The target is the bacterial HipA N-terminal subdomain 1 domain-containing protein.

Target sequence: MKTSGLFLSYNEDGSVILGYEDYGVDIFDGYDYEVNYRLDKSNFKLLCKCLNLTANERVEDLLIKKFGYNFDSIAFETFCKQHKIVYARYIHIG
Starting binder, the first incumbent: GPRRATETEVVRSERSGRYYVFEFHLVDGEIESVSAYSYDPDDLPPGPGPLLDPADLRFALDQAREELARRRR

The two are predicted to dock like this:
Amino acid sequence: MKTSGLFLSYNEDGSVILGYEDYGVDIFDGYDYEVNYRLDKSNFKLLCKCLNLTANERVEDLLIKKFGYNFDSIAFETFCKQHKIVYARYIHIG
Amino acid sequence: GPRRATETEVVRSERSGRYYVFEFHLVDGEIESVSAYSYDPDDLPPGPGPLLDPADLRFALDQAREELARRRR
Repeated sequence: MKTSGLFLSYNEDGSVILGYEDYGVDIFDGYDYEVNYRLDKSNFKLLCKCLNLTANERVEDLLIKKFGYNFDSIAFETFCKQHKIVYARYIHIG
Repeated sequence: GPRRATETEVVRSERSGRYYVFEFHLVDGEIESVSAYSYDPDDLPPGPGPLLDPADLRFALDQAREELARRRR
């Protein structure tokens, strides 16, 4: 069984792409699935604040702790909406 | 080398009424992968739109595949 495929990519402008990959996904006929959330600098800072990120923690670890190794995208999106964290969502199948 | 193309289909899901933009990435005329974006026209930008619904995404993707196939016949 595939475990967490969560990753973060930091851009030079301070924006962050939070990505989750899952492989061999049944609902998409065994194709690979990837969802990406792009957050600008201010919204990423807001996310980290709402997660109570401290200087000695990795945001990836907090995201896995809160949303699971299989990254519950719906719970993540619900959390963002609750805290008025704005993101753009991009999905890749293939 | 292989011929690469991108074909875009905009569909309204008959399941949910949501709008999706699909970008089909073709290699030698075959779909290699697809990128998807969704929005809620009643929830005007800048919001992220409705919550992810994988079942609806699959339904809408199947609609878009059929539209692409019809266009390419």

Every structure and every effect described here is computed from a predicted complex, not measured.

## Mutant 1

It would seem that p.Leu52Ala leaves predicted affinity for the target far lower, so the incumbent stays. Leu52 sits in a binder loop, where its side chain lies against the target's Arg89 and its backbone hydrogen-bonds to the target's Glu77. With Ala52 the model no longer places this residue reliably. Alanine probably offers too little nonpolar surface to hold the loop here.

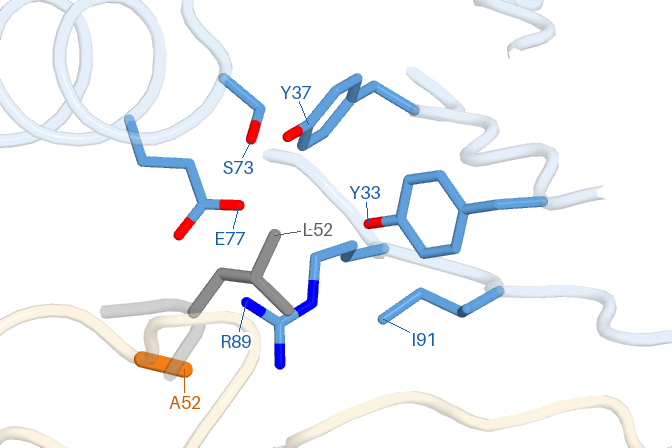
Close-up of p.Leu52Ala with the target's Tyr33, Glu77, Arg89 and Ile91; the old side chain is gray, the new one orange and the target blue. In every panel, a dashed line is a polar contact in that particular model; the text goes by what most predictions agree on, which may be fewer bonds.

## Mutant 2

p.Pro48Ser with p.Gly49Ala, within the binding region of the binder, is predicted to favor binding to the target, and the pair becomes the incumbent. Both residues are in the loop before Leu52. Pro48 only packs against the target's Tyr87; Ser48 keeps that contact and adds a side-chain hydrogen bond to the Tyr87 backbone. Ala49 keeps the backbone bond to the target's Lys81, gains one to Tyr87 and touches Arg89. Serine's polarity may help, but the two replacements are not separated.

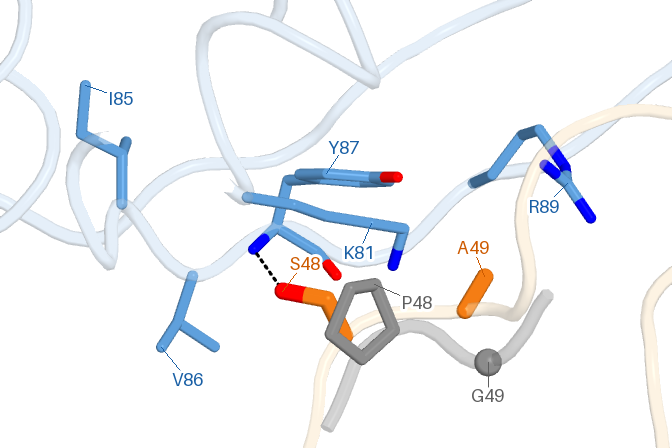
Close-up of p.Pro48Ser and p.Gly49Ala with the target's Lys81, Tyr87 and Arg89.

## Mutant 3

Computed p.Ala49Ile, p.Pro50Asp and p.Ala55Leu vs. the incumbent; the predicted outcome is strongly negative for binding, and none is kept. Asp50, in the loop, forms a salt bridge with the target's Arg89, and Leu55, on the helix, packs on the target's Ile27. Against that, Ile49 loses the contacts Ala49 had with Lys81, Tyr87 and Arg89, and Ser48 lets go of Tyr87. The bulk of isoleucine may crowd the loop, though the trio leaves this unproven.

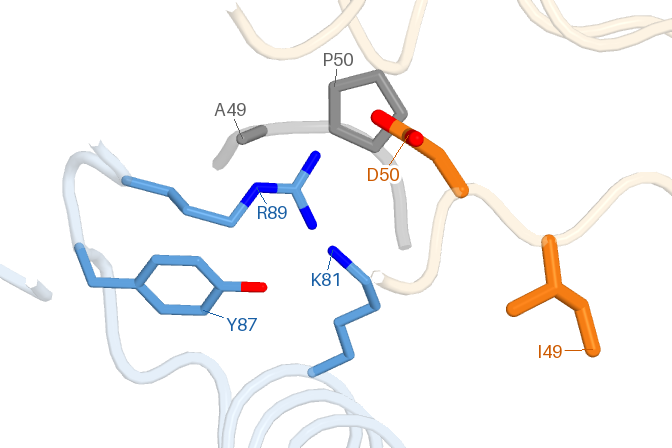
Close-up of p.Pro50Asp and p.Ala49Ile with the target's Lys81, Tyr87 and Arg89.

## Mutant 4

mutation: p.Glu32Val | predicted binding call: unchanged relative to the incumbent, which stays. Residue 32 lies at the edge of the interface, on the binder strand that pairs with the target. Glutamate and valine alike only come near the target's Gly94. With so little contact either way, swapping a charge for a nonpolar side chain probably has little to act on.

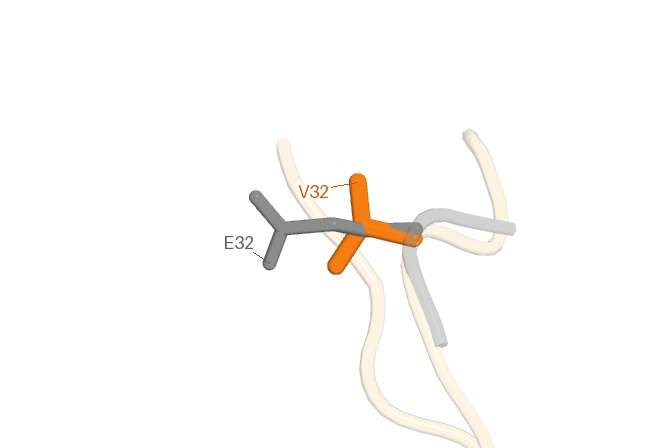
Close-up of p.Glu32Val, where no target residue is close enough to be drawn.

## Mutant 5

It would seem that p.Pro50Asn together with p.Ala55Met leaves predicted affinity for the target far lower, and the incumbent stays. Asn50 keeps the loop's backbone hydrogen bond to the target's Arg89, and Met55 packs on Ile27 from the helix. The losses are next door: Ser48 gives up Tyr87, and Ala49 its bond to Lys81. Those losses could account for the drop, but which replacement causes them is unclear.

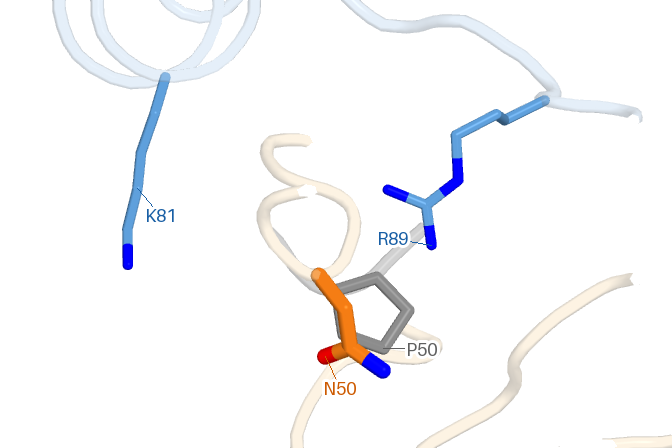
Close-up of p.Pro50Asn with the target's Lys81 and Arg89.

## Mutant 6

p.Ser33Met, p.Leu52Val and p.Arg65Met, taken together, are predicted to disfavor binding to the target strongly; nothing is carried forward. Ser33, on the pairing strand, sits close to the target's His92, Ile93 and Gly94 without a firm contact. Arg65, on the helix, has no steady partner. Leu52 is the one with established contacts, to Glu77 and Arg89. Valine is nonpolar too, but smaller, which may matter there. No reliable pose remains to show what the new side chains do.

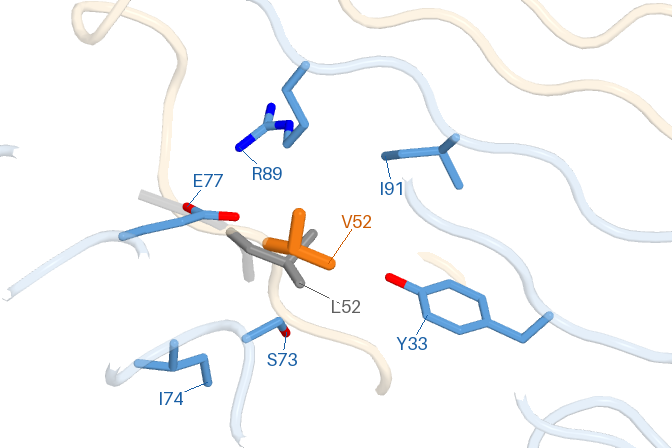
Close-up of p.Leu52Val with the target's Tyr33, Ile74, Glu77, Arg89 and Ile91.

## Mutant 7

Computed p.Ala49Leu and p.Leu52Phe vs. the incumbent; the predicted outcome is negative for binding, and the incumbent stays. Phe52 gains contacts with the target's Tyr33 and Ile91 while keeping those to Glu77 and Arg89. Leu49 packs on Tyr87 and Arg89 but loses its backbone bond to Tyr87. Nearby, Ser48 loses Tyr87 and Leu51 loses Ile74. Two larger side chains so close together may disturb the rest of the loop, outweighing the contact they add.

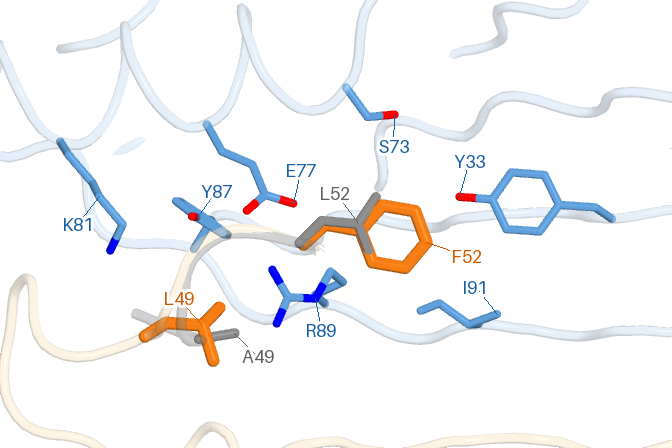
Close-up of p.Leu52Phe and p.Ala49Leu with the target's Tyr33, Glu77, Tyr87, Arg89 and Ile91.

## Mutant 8

mutation: p.Glu32Asp, p.Leu51Glu and p.Leu57Phe | predicted binding call: greatly weakened relative to the incumbent, which stays. Leu51, in the loop, packs on the target's Ile74 and Glu77; Leu57, on the helix, packs on Phe28 and Ile91. The model gives no dependable placement for the replacements. Glu51 would bring a negative charge towards Glu77, a plausible source of repulsion, but the three changes cannot be told apart.

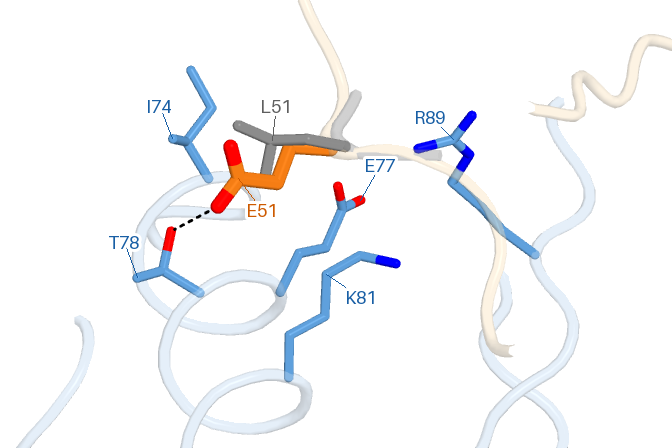
Close-up of p.Leu51Glu with the target's Ile74, Glu77, Lys81 and Arg89.

## Mutant 9

It would seem that p.Ala36Phe with p.Arg58Ile leaves predicted affinity for the target far lower, and neither is kept. On the strand, Phe36 keeps the backbone pairing with the target's Ile91 and also packs on it. On the helix, Arg58 had a salt bridge with Asp29 and a side-chain hydrogen bond to the Ile27 backbone; Ile58 only packs on Ile27. Leu57 also loses Ile91. The missing positive charge opposite Asp29 is a likely contributor, though Phe36 may share the blame.

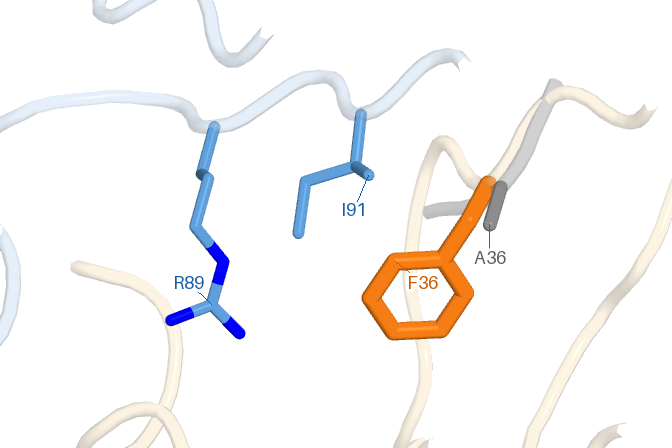
Close-up of p.Ala36Phe with the target's Arg89 and Ile91.

## Mutant 10

p.Glu14Arg, p.Ser38Glu and p.Ala49Gly, taken together, are predicted to favor binding to the target, and all three join the incumbent. Ser38, on the strand, hydrogen-bonds to the target's Arg89; Glu38 makes a salt bridge with it instead. Gly49 keeps the backbone bond to Lys81 but loses Tyr87 and Arg89, and Leu51 loses Ile74. Residue 14 touches nothing on the target before or after. The new charge pair is the likeliest benefit, even with the binder's Arg18 now near Arg89, a like charge.

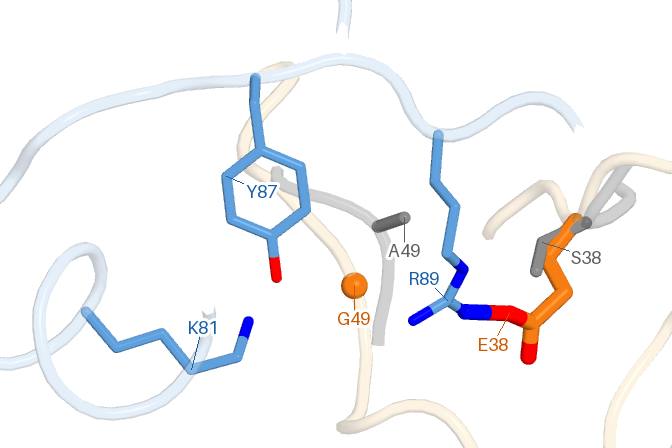
Close-up of p.Ala49Gly and p.Ser38Glu with the target's Lys81, Tyr87 and Arg89.

## Mutant 11

Computed p.Ser33Leu and p.Ser48Phe vs. the incumbent; the predicted outcome is strongly negative for binding, and the incumbent stays. Leu33 packs on the target's Tyr31, but Phe48 swaps the hydrogen bond to Tyr87 for mere proximity to Lys81 and Lys84. Val34 and Ala36 lose their backbone pairing with Ile93 and Ile91. New nonpolar contacts elsewhere seem not to make up for that lost pairing, whichever replacement disrupts it.

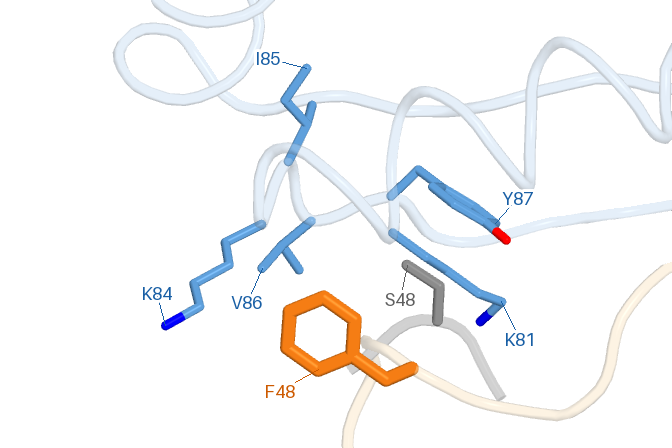
Close-up of p.Ser48Phe with the target's Lys81, Lys84 and Tyr87.

## Mutant 12

mutation: p.Ala36Ser, p.Leu52Ser and p.Pro54Glu | predicted binding call: greatly weakened relative to the incumbent, which stays. Ala36 pairs with the target's Ile91 through its backbone, Leu52 contacts Glu77 and Arg89, and Pro54, at the start of the helix, lies near Ile27 and Phe28. None of the new residues is placed with confidence. Serine at 52 is small and polar where leucine is nonpolar, which may contribute.

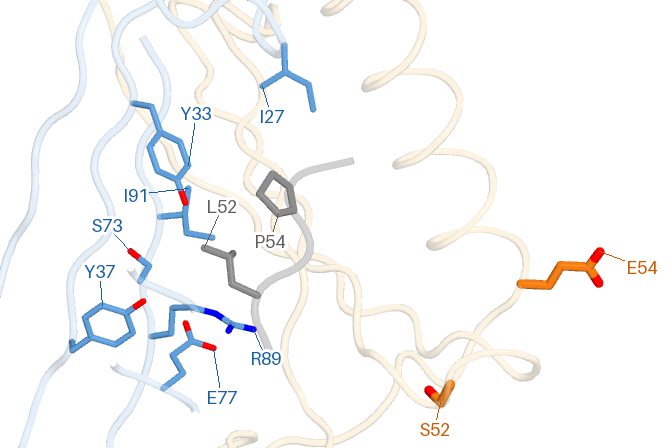
Close-up of p.Leu52Ser and p.Pro54Glu, laid onto the earlier design's pose, with the target's Ile27, Glu77, Arg89 and Ile91.

## Mutant 13

It would seem that p.Pro50Asn, alone this time and beside Gly49, leaves predicted affinity for the target higher; Asn50 joins the incumbent. Its own contact is unchanged, a backbone hydrogen bond to the target's Arg89. The differences lie along the loop: Pro45 now packs on Val86 and Ala88, and Pro46 pairs with Arg89 through its backbone, while Gly49 loses Lys81. Replacing a rigid proline may let the loop settle better, but the contacts do not prove it.

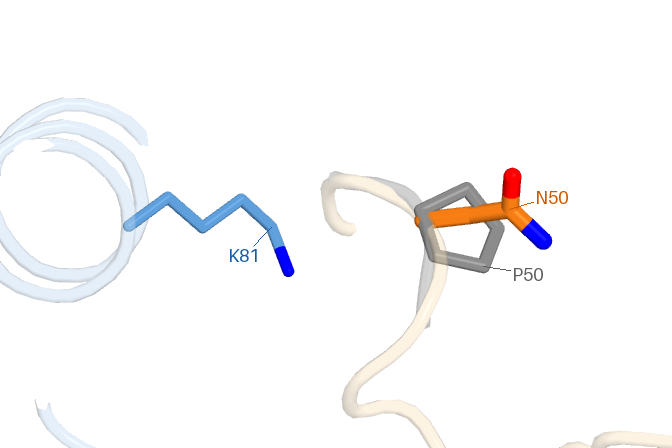
Close-up of p.Pro50Asn with the target's Lys81.

## Mutant 14

p.Leu52Asp, within the binding region of the binder, is predicted to disfavor binding to the target strongly, and the incumbent stays. Asp52 forms a salt bridge with the target's Arg89 but puts its negative charge near Glu77. The whole pose shifts: Pro46 moves onto Ile74, Glu77 and Thr78, and Pro45 leaves Val86 and Ala88. Repulsion from Glu77 and the loss of a nonpolar side chain probably outweigh the salt bridge.

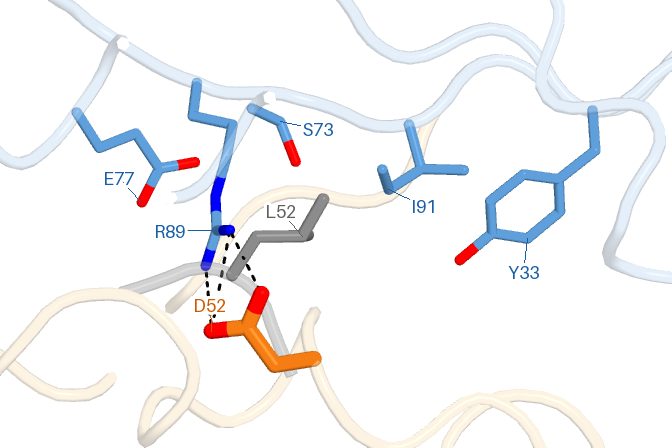
Close-up of p.Leu52Asp with the target's Tyr33, Glu77, Arg89 and Ile91.

## Mutant 15

Computed p.Pro46Leu, p.Asn50Glu and p.Pro54Ala vs. the incumbent; the predicted outcome is negative for binding, and none is kept. Pro46 had backbone pairing with the target's Arg89 and packing on Tyr90; Leu46 merely approaches Val86. Pro45 and Gly47 lose contacts too. Glu50 keeps the backbone bond to Arg89, Ala54 sits much as Pro54 did, and Gly49 regains Lys81. The loosened stretch from 45 to 47 fits the drop, though the trio is not separated.

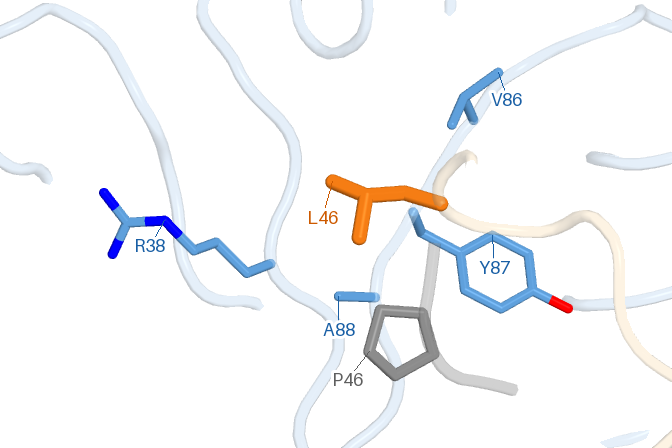
Close-up of p.Pro46Leu, the old binder laid onto the new pose, with the target's Val86, Tyr87 and Ala88.

## Mutant 16

mutation: p.Val34His | predicted binding call: weakened relative to the incumbent, which stays. Residue 34 is on the pairing strand. His34 keeps the backbone pairing with the target's Ile93 and adds hydrogen bonds to His92 and to the Ile93 backbone, but loses valine's packing on Ile93. A more polar side chain probably suits this nonpolar neighbor less well, despite the added bonds.

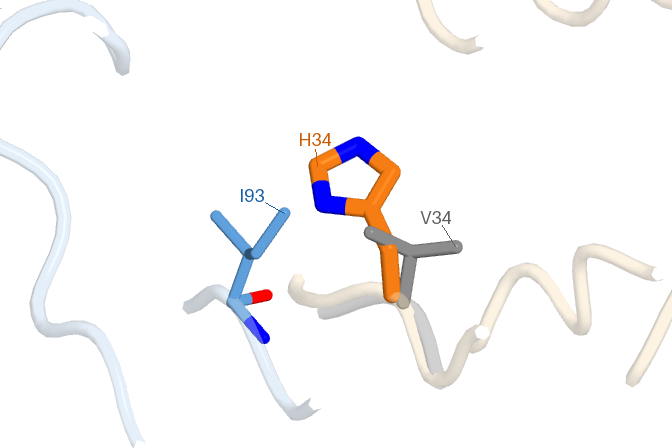
Close-up of p.Val34His with the target's Ile93.

## Mutant 17

It would seem that p.Leu52Ala, p.Pro54Ile and p.Arg58Gln leave predicted affinity for the target far lower, and the incumbent stays. The model places none of the three new residues reliably. Gln58 has no charge with which to replace Arg58's salt bridge to the target's Asp29, and Ala52 has already failed in the predictions by itself, so either could contribute.

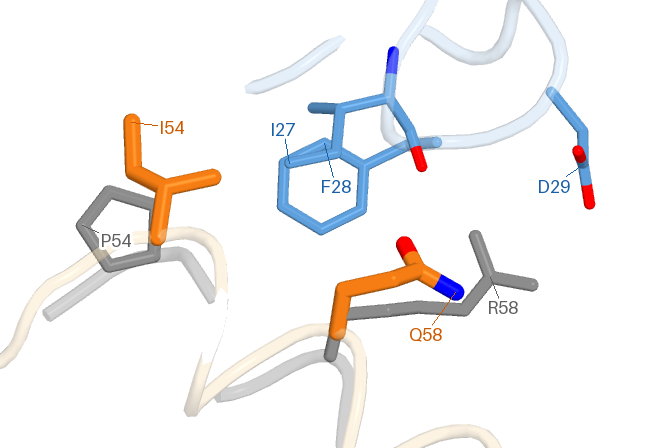
Close-up of p.Arg58Gln and p.Pro54Ile with the target's Ile27, Phe28 and Asp29.

## Final design

The overall best is the incumbent set by mutant 13, predicted to be far better than the start. It carries p.Glu14Arg, p.Ser38Glu, p.Pro48Ser and p.Pro50Asn; position 49 is glycine again.

Final binder: GPRRATETEVVRSRRSGRYYVFEFHLVDGEIESVSAYEYDPDDLPPGSGNLLDPADLRFALDQAREELARRRR

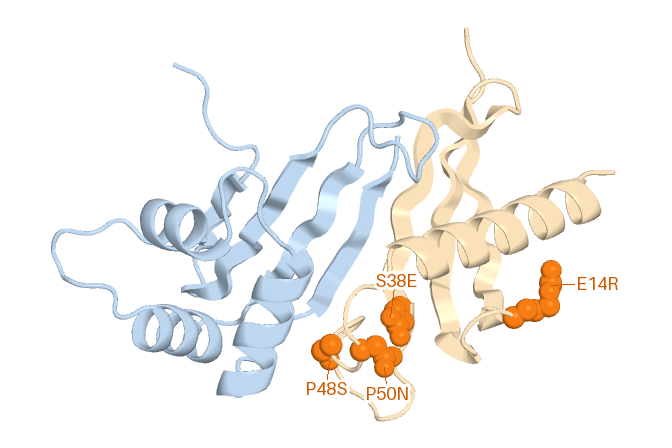
The whole final complex, with the target pale blue, the binder pale orange and the side chains that differ from the start as orange spheres.

## What this target wants from a binder

The predictions favor a strand that pairs with the target's Ile91 and Ile93, through the backbones of Ala36 and Val34. Position 34 does better with a nonpolar side chain than with histidine. At 38, a negative charge facing Arg89 looks favorable, though it arrived with other changes.

Leu52 is the clearest requirement. Alanine and aspartate each fail there alone, and valine, serine and phenylalanine appear only in losing combinations. Keep leucine, and do not expect a salt bridge to Arg89 to compensate.

The rest of the loop favors restraint. Small residues at 49 appear in every improved design, while isoleucine and leucine appear only in weaker ones. Serine at 48 looks useful, although in the final model it reaches Lys81 through its backbone rather than Tyr87. Asparagine at 50 helps alone beside Gly49, but not with Met55 beside Ala49. Prolines at 45 and 46 are worth keeping for their contacts with Val86, Ala88, Arg89 and Tyr90.

On the helix, Arg58 suits Asp29 and Leu57 suits Phe28 and Ile91. Replacements there lose only in company, so the case for both is suggestive. Position 32 tolerates valine, and is a poor place to look for gains.